# Reading a Binder Against a DUF1857 Protein

What does a binder meet at Glu139? This acidic residue sits on a helix of the target, a DUF1857 domain-containing protein from Mycosphaerellaceae. In the starting design, four binder residues reach it: Arg35 with a salt bridge, Ser49 with a hydrogen bond, and Leu47 and Ala63 by packing. Nearby, the target also offers more acids and a greasy patch around Phe94 and Trp121.

Every structure and ranking here is a computer's prediction, not a laboratory measurement.

Target sequence: MVVIYASATAPLNPPDTPAEKALTRSECWTALETICRDPVPHVNQISACRIVDEKRDRDGNLVALTRMIKGEGSTGEIEEKALLKRPVMIEFEFPKNGSFITSILASGKEKELYLTQMYEWHCPEVKEGSQEHWDRQGEYFQLAGDIVGHMVEQVRKIKEEGG

Starting binder, the first parent sequence: RRVEEFSEAELRELVAELARRNGATDPAAVTIERRKPAPDPPGGAKLKSYRVTDADGRTYTLAGATVFYRDARGEERSITLDELERLAR

Backbone model:
């Protein structure tokens, strides 16, 4: 069984961001939570989603959810479990094959905000050292970058729309 | 630029140049094929990618803005399509 790791990082406040438009950690977390609950308008790679379970703490903060998602071009739903570790990261697990994603809201030394996505894709149909294995490594690196770049844009859009 | 912004003929010529630099015995004899999207994870279908094979059987995977390959010593390398265009001049 092949496991493919990929990651990508993008700034939430690019260097040319005006101070009055700078996103805060709280605003970014709220937006990431919104995307987690409703990914279809914000994640190009997800074409359908339905929430099947939620858990909240005593203060009403979302701490876990289970969703059924479809990928673009897919005919089947896949279960995904999210663990929300406010205000730092959301961990996603795919129980069917053990694949794992971490969305990290990271700070730089100067309190810059970054979104980092780490992917651990379990590909049981792929043989180690095969041509398919090699091709997917390159593809998944690029996919990670595309997803993170778009999500940063969507975080800003959600904040600007009051979401 | 990204792979979506090139014709297949343009991509073939760029990778032929890369194959020449990678020691291919017949650099112009490259074949290109569009890759099928991965079924999992969600959204693999959104990524347009190609596999190019040179006359020596070495492969080059084009995805996004980048070409991934193994050099003549077997080391994993990558180069952007923009950088490759500059080298091809």
């Amino acid at each position: 069984m092949v496991v493919i790791y990929a990651s990508a990082t993008a700034p939430l406040n690019p260097p040319d961001t005006p101070a009055e438009k700078a996103l805060t950690r709280s605003e970014c977390w709220t937006a990431l939570e919104t995307i987690c609950r409703d990914p279809v308008p914000h994640v190009n790679q997800i074409s359908a989603c339905r929430i099947v379970d939620e858990k909240r703490d005593r203060d009403g903060n979302l701490v876990a959810l289970t969703r059924m998602i479809k990928g673009e071009g897919s005919t089947g739903e896949i279960e995904e479990k999210a663990l929300l570790k406010r205000p730092v990261m959301i961990e996603f697990e795919f129980p069917k094959n053990g694949s794992f994603i971490t969305s990290i809201l990271a700070s730089g030394k100067e309190k810059e905000l970054y979104l980092t996505q780490m992917y651990e894709w379990h590909c049981p149909e792929v043989k180690e050292g095969s041509q398919e294995h090699w091709d997917r490594q390159g593809e998944y690196f690029q996919l990670a970058g595309d997803i993170v770049g778009h999500m940063v844009e969507q975080v800003r859009k959600i904040k600007e729309e009051g979401g | 630029r990204r792979v979506e912004e090139f014709s297949e003929a343009e991509l073939r010529e760029l990778v032929a140049e890369l194959a020449r630099r990678n020691g291919a015995t017949d650099p112009a004899a490259v074949t290109i094929e569009r890759r099928k999207p991965a079924p999992d994870p969600p959204g693999g279908a959104k990524l347009k990618s190609y596999r190019v094979t040179d006359a020596d059987g070495r492969t080059y995977t084009l995805a996004g803005a980048t070409v991934f390959y193994r050099d003549a010593r077997g080391e994993e390398r990558s180069i952007t399509l923009d950088e490759l265009e500059r080298l091809a001049r």

## 1. R35Q + P42G

On the binder, loop residue Arg35 forms salt bridges with the target's Glu132, Asp135 and Glu139, while Pro42 packs on Phe94 and Trp121. Sort R35Q + P42G into one of three bins: stronger binder, weaker binder, or no change.

Weaker binder, by a large predicted margin, so the parent sequence stays as it was. The model settles on no dependable pose, so new contacts can't be read. A likely reason is that glutamine has no charge to offer the acids and glycine has no ring to cover the aromatics, though the pair can't be separated.

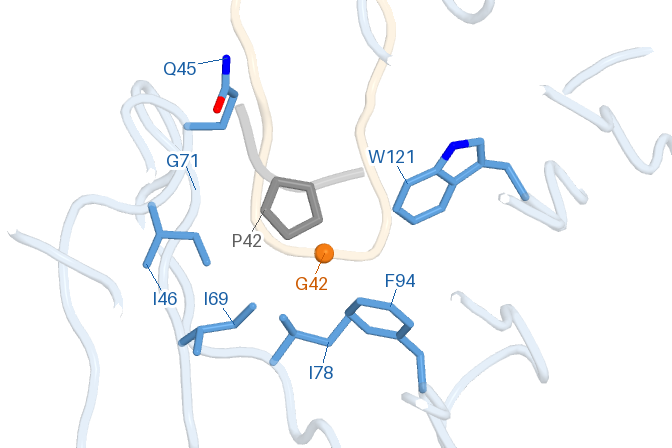
P42G, with the variant laid onto the earlier pose, near target residues Ile69, Phe94 and Trp121; the old side chain is gray, the new one orange and the target's residues blue. Dashes in these pictures mark polar contacts in a single prediction; some don't hold up in repeat predictions, and the text doesn't count them.

## 2. D26S + A45Y

Binder residue Asp26 has no steady partner on the target. Ala45, in a loop, packs on the target's Glu72. I'd welcome your opinion on whether D26S + A45Y pushes the predicted affinity of the binder up or down.

Down, the prediction says, and the parent sequence is kept. The binder shifts in its modelled pose, and Tyr45 now packs on Leu143 and Ile147 instead of Glu72. Perhaps the bulky ring seeks greasy neighbors at the expense of the original fit.

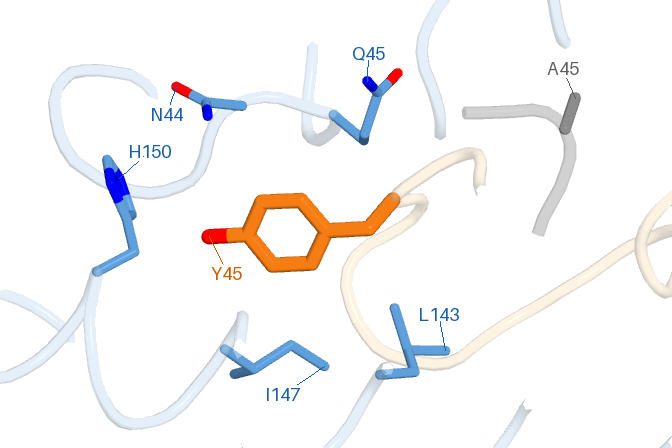
A45Y, with the old binder laid onto the new pose, near target residues Leu143 and Ile147.

## 3. P42Q + S49Q

Pro42 is back, packing on Phe94 and Trp121. Ser49, on the binder's second strand, hydrogen-bonds to Glu139 and packs against it. I hope you don't mind my asking, but does P42Q + S49Q reduce how well the binder is predicted to hold onto the target?

Yes, the predicted hold is much reduced, and neither mutation is carried forward. No trustworthy pose emerges to show what the glutamines touch. At position 42, a polar chain probably suits the aromatic patch less well than proline; the share due to S49Q is unknown.

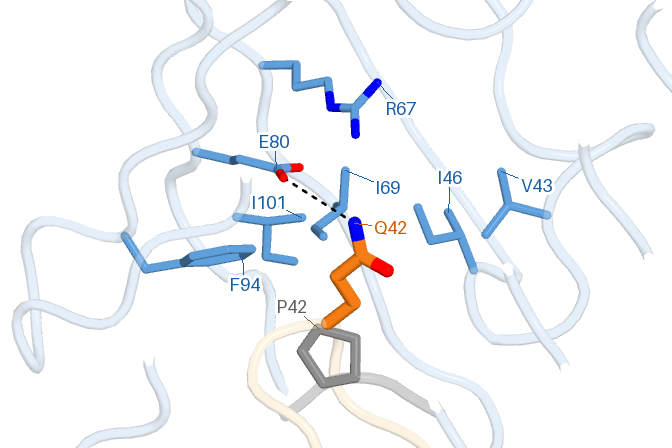
P42Q near target residues Ile46, Ile69 and Phe94.

## 4. G43Y + L47S

Gly43 makes only glancing contact with the target's Gln45, Gly71, Glu72 and Leu143. Leu47, in the same binder loop, packs on Glu139 and Gln142. Does G43Y + L47S favour predicted binding or disfavour it?

Disfavours it, strongly, so the parent sequence is unchanged. The modelled pose is too uncertain to give new contacts. Serine offers less greasy surface than leucine, which may contribute, but the effect of Tyr43 is mixed in.

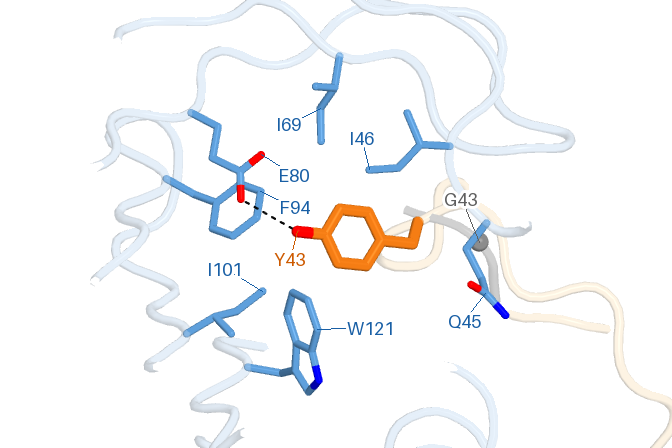
G43Y near target residues Gln45, Ile69, Phe94 and Trp121.

## 5. A45E + F68I

Ala45 packs on the target's Glu72, and Phe68, on the binder's fourth strand, packs on Gly138. Sort A45E + F68I into one of three bins: stronger binder, weaker binder, or no change.

Weaker binder, according to the prediction, and the parent sequence stands. With no reliable pose, the new contacts remain unknown. Glu45 would bring negative charge towards Glu72, a plausible source of repulsion, while F68I removes an aromatic ring; either could matter.

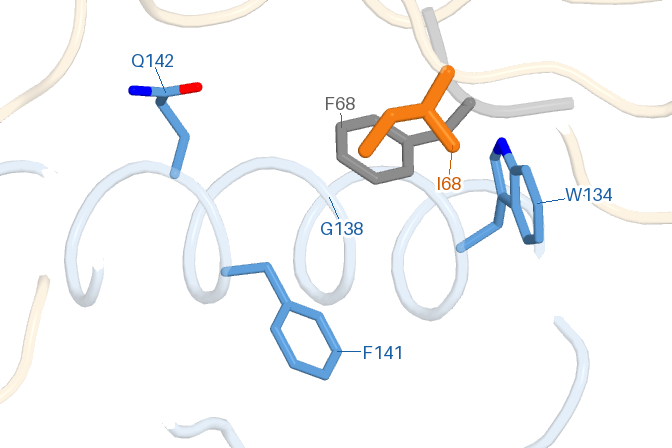
F68I near target residues Trp134, Gly138, Phe141 and Gln142.

## 6. A38N + F68A

Ala38, in a binder loop, just grazes the target's Arg136 and Tyr140. Phe68 again packs on Gly138. I'd welcome your opinion on whether A38N + F68A pushes the predicted affinity of the binder up or down.

Down, and by a wide predicted margin; both mutations are dropped. The model can't place this candidate with confidence. Alanine leaves far less surface than phenylalanine to cover the helix, a probable cost, but A38N may share the blame.

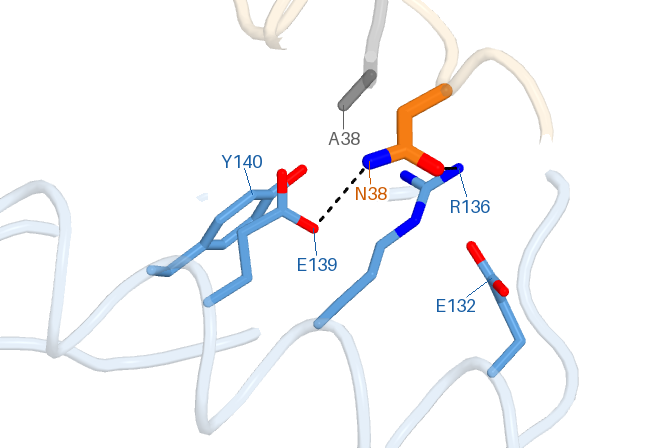
A38N near target residues Glu132, Arg136, Glu139 and Tyr140.

## 7. R35K + A63G

Arg35 bridges Glu132, Asp135 and Glu139, though it also lies close to the target's like-charged Arg136. Ala63, on the third strand, packs on Glu139 and Gln142. I hope you don't mind my asking, but does R35K + A63G reduce how well the binder is predicted to hold onto the target?

Yes, the predicted hold drops sharply, and the parent sequence remains in place. The pose is too doubtful to show whether Lys35 keeps any salt bridge. Since lysine preserves the positive charge, charge alone doesn't explain the result; A63G also removes a small packing group.

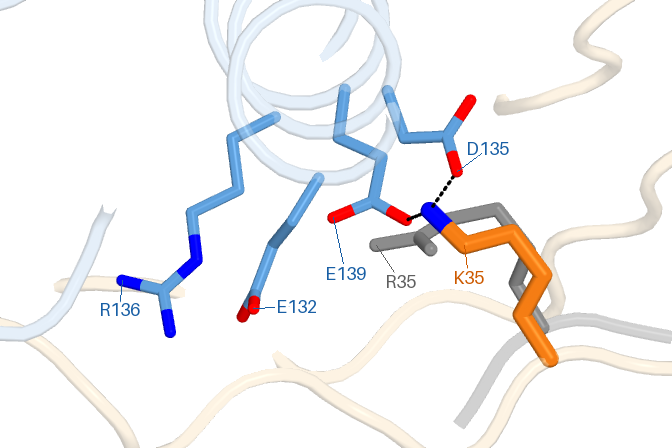
R35K near target residues Glu132, Asp135, Arg136 and Glu139.

## 8. P42N + K46L

Pro42 covers Phe94 and Trp121, while Lys46 packs on the target's Asn44 and Glu72. Does P42N + K46L favour predicted binding or disfavour it?

Disfavours it, so the parent sequence goes on unaltered. No firm contacts can be reported for the new residues. Asparagine is polar where the target is aromatic, and leucine gives up a positive charge near Glu72; both are reasonable suspects.

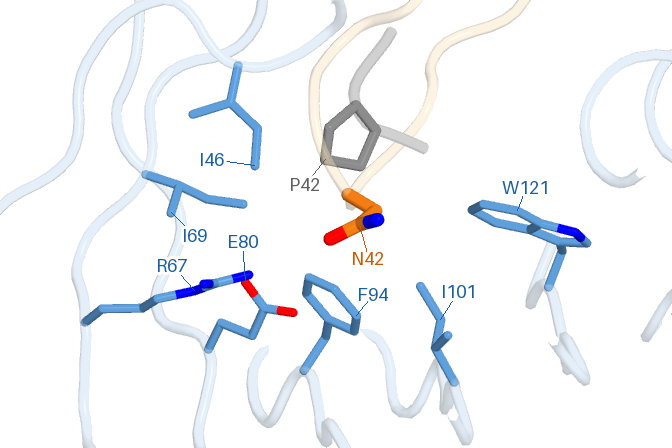
P42N near target residues Ile46, Ile69, Phe94 and Trp121.

## 9. A65E + E76D

Loop residue Ala65 lightly brushes the target's Gln142. Glu76, on the binder's fifth strand, packs on Trp134. Sort A65E + E76D into one of three bins: stronger binder, weaker binder, or no change.

Stronger binder, the prediction says, and both mutations enter the parent sequence. Yet Glu65 still only brushes Gln142, and Asp76 still packs on Trp134. The visible gain is elsewhere: Phe68 now packs on Phe141 too. The contacts don't show which mutation is responsible.

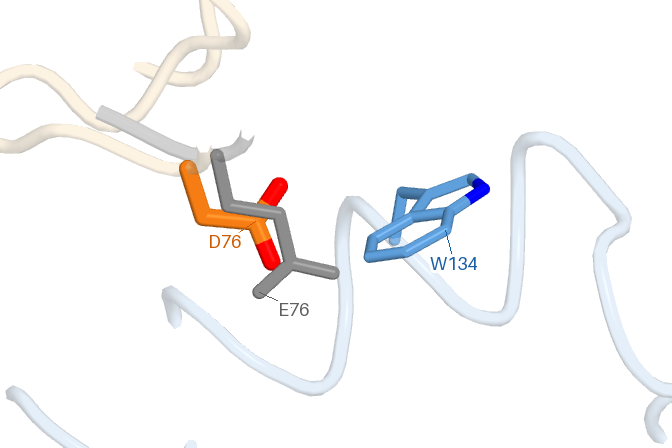
E76D near target residue Trp134.

## 10. G43Y + F68Q

In the current parent sequence, Gly43 shares a backbone-to-backbone hydrogen bond with the target's Gln45, and Phe68 packs on Gly138, Phe141 and Gln142. I'd welcome your opinion on whether G43Y + F68Q pushes the predicted affinity of the binder up or down.

Down, in the model's view, and neither mutation is kept. Tyr43 does find partners, packing on Gln45, Ile69, Gly71, Ile78 and Phe94. Gln68 finds no steady one. The loss of aromatic packing at 68 probably outweighs the gain at 43, though no candidate tests them apart.

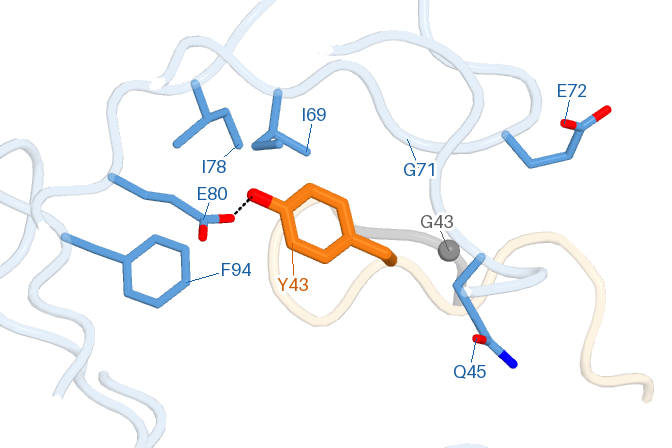
G43Y near target residues Gln45, Ile69, Gly71, Ile78 and Phe94.

## 11. R2Y + D76F

Near the binder's start, Arg2 forms a salt bridge with the target's Asp146. Asp76 packs on Trp134. I hope you don't mind my asking, but does R2Y + D76F reduce how well the binder is predicted to hold onto the target?

No, the predicted hold becomes firmer, and the parent sequence takes on both mutations. Tyr2 replaces the salt bridge with a hydrogen bond to Asp146 and packs on it, while Phe76 packs on Gln137 and Phe141. Greasy contact with Phe141 is a likely benefit, but the two changes arrive together.

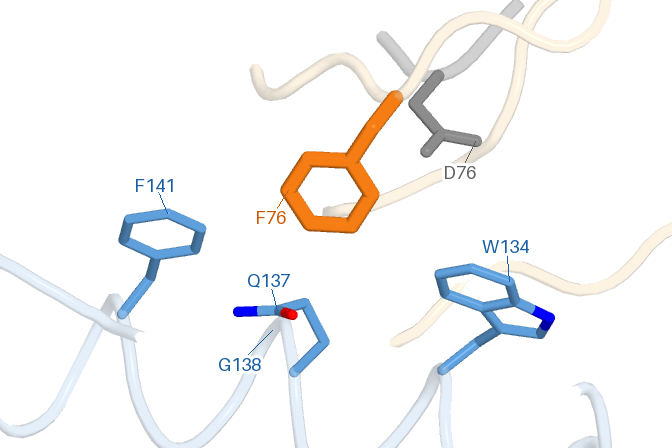
D76F near target residues Trp134, Gln137, Gly138 and Phe141.

## 12. R35I + F68Y

Arg35 still bridges Glu132, Asp135 and Glu139, and Phe68 packs on Gly138, Phe141 and Gln142. Does R35I + F68Y favour predicted binding or disfavour it?

Disfavours it, by a large margin, so the parent sequence holds. Tyr68 keeps its packing and adds hydrogen bonds to Gln142, both side chain and backbone. Ile35 packs only on Asp135, and Tyr2 loses Asp146. Losing the positive charge amid three acids is the likelier cost, though not an isolated one.

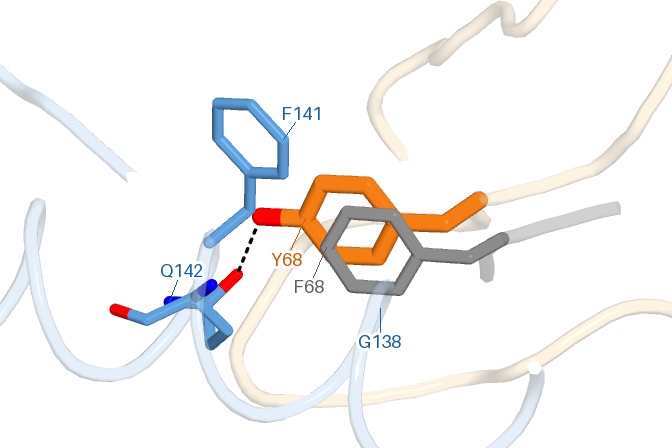
F68Y near target residues Gly138, Phe141 and Gln142.

## 13. T59Y + G64S

Thr59, on the third strand, packs on the target's Gln131, and Gly64 makes slight contact with Gln142. Sort T59Y + G64S into one of three bins: stronger binder, weaker binder, or no change.

Weaker binder, with a large predicted drop, and the parent sequence is retained. The new pose can't be trusted in detail. Both replacements are larger than the originals, so crowding is possible, but nothing in the contacts confirms it.

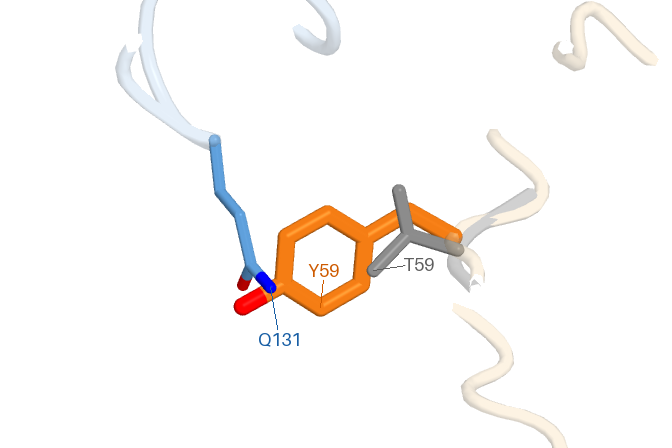
T59Y, with the variant laid onto the earlier pose, near target residue Gln131.

## 14. A38L + K46Q

Ala38 only skims Arg136 and Tyr140, while Lys46 packs on Glu72. I'd welcome your opinion on whether A38L + K46Q pushes the predicted affinity of the binder up or down.

Up, the model predicts, and both mutations join the parent sequence. Leu38 packs on Arg136, Glu139 and Tyr140, whereas Gln46 has only faint contact with Asn44 and Glu72. Nearby, Pro39 packs on Arg136 and Asp40 hydrogen-bonds to Ser74. Leucine's larger greasy surface is the probable help, with K46Q's part unresolved.

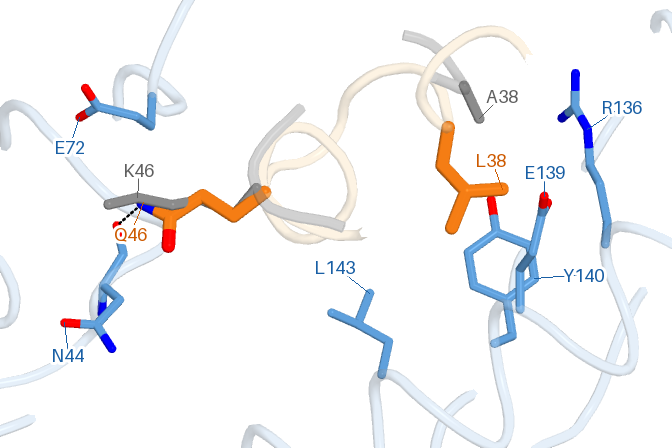
A38L + K46Q near target residues Glu72, Arg136, Glu139 and Tyr140.

## 15. Y2Q + L38K

Tyr2 hydrogen-bonds to Asp146 and packs on it. Leu38 packs on Arg136, Glu139 and Tyr140. I hope you don't mind my asking, but does Y2Q + L38K reduce how well the binder is predicted to hold onto the target?

Yes, the predicted hold is greatly reduced, and the parent sequence keeps Tyr2 and Leu38. Lys38 gains a salt bridge with Glu132 but sits near Arg136, a like charge. Gln2 has no steady contact, and the Asp40 bond to Ser74 disappears. One new salt bridge seems not to repay these losses.

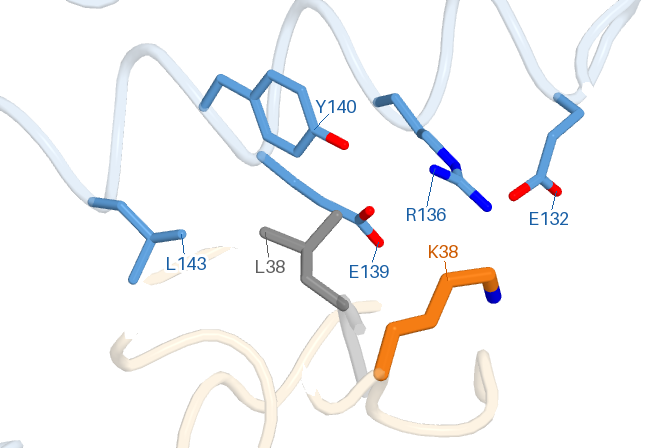
L38K near target residues Glu132, Arg136, Glu139 and Tyr140.

## 16. G43V + G64L

Gly43 lightly touches Gln45 and Leu143, and Gly64 lightly touches Gln142. Does G43V + G64L favour predicted binding or disfavour it?

Disfavours it, heavily, so the parent sequence is left alone. No dependable pose shows where the new side chains go. Two glycines become bulkier together, which may strain the fit, but that is only an inference.

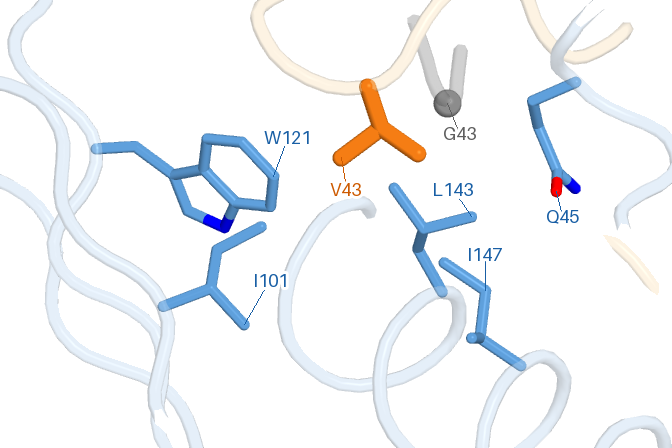
G43V near target residues Gln45, Trp121, Leu143 and Ile147.

## Which design comes out best?

The best is the parent sequence left standing, which carries R2Y, A38L, K46Q, A65E and E76F relative to the start. It is predicted to be far better than the starting design.

Best design: RYVEEFSEAELRELVAELARRNGATDPAAVTIERRKPLPDPPGGAQLKSYRVTDADGRTYTLAGETVFYRDARGEFRSITLDELERLAR

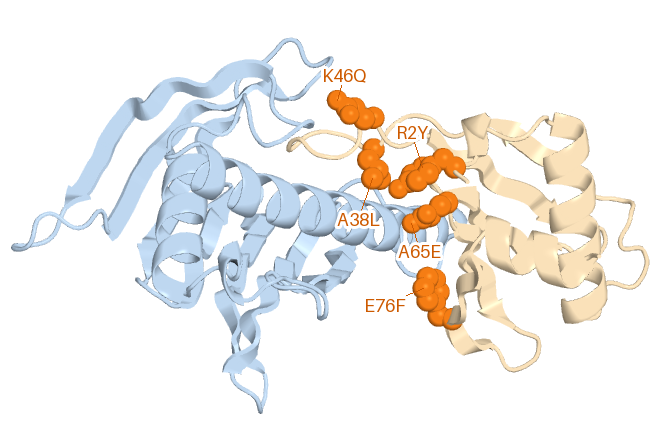
The whole final complex, with the target pale blue, the binder pale orange and the side chains that differ from the start as orange spheres.

## What does this target want from a binder?

The predictions favor a positive charge facing the acids of the target's helix. Arg35 meets Glu132, Asp135 and Glu139, and glutamine, lysine and isoleucine there all fare worse, though always with a second mutation. Arg51 bridges Glu132 and Asp135 as well, but is never tested.

They also favor greasy surface in the right places: proline at 42 against the target's hydrophobic patch, leucine at 38 beside Tyr140, and aromatic rings at 68 and 76 near Phe141. Every replacement of Phe68 ranks lower, again in company. Tyrosine at 2 suits Asp146 in the model, where it can both hydrogen-bond and pack.

What is best avoided? Polar side chains at 42, added bulk at glycine 43, and lysine at 38 near Arg136 all appear in weaker predicted candidates. Because mutations come in pairs, these are leanings to test one at a time, not settled rules.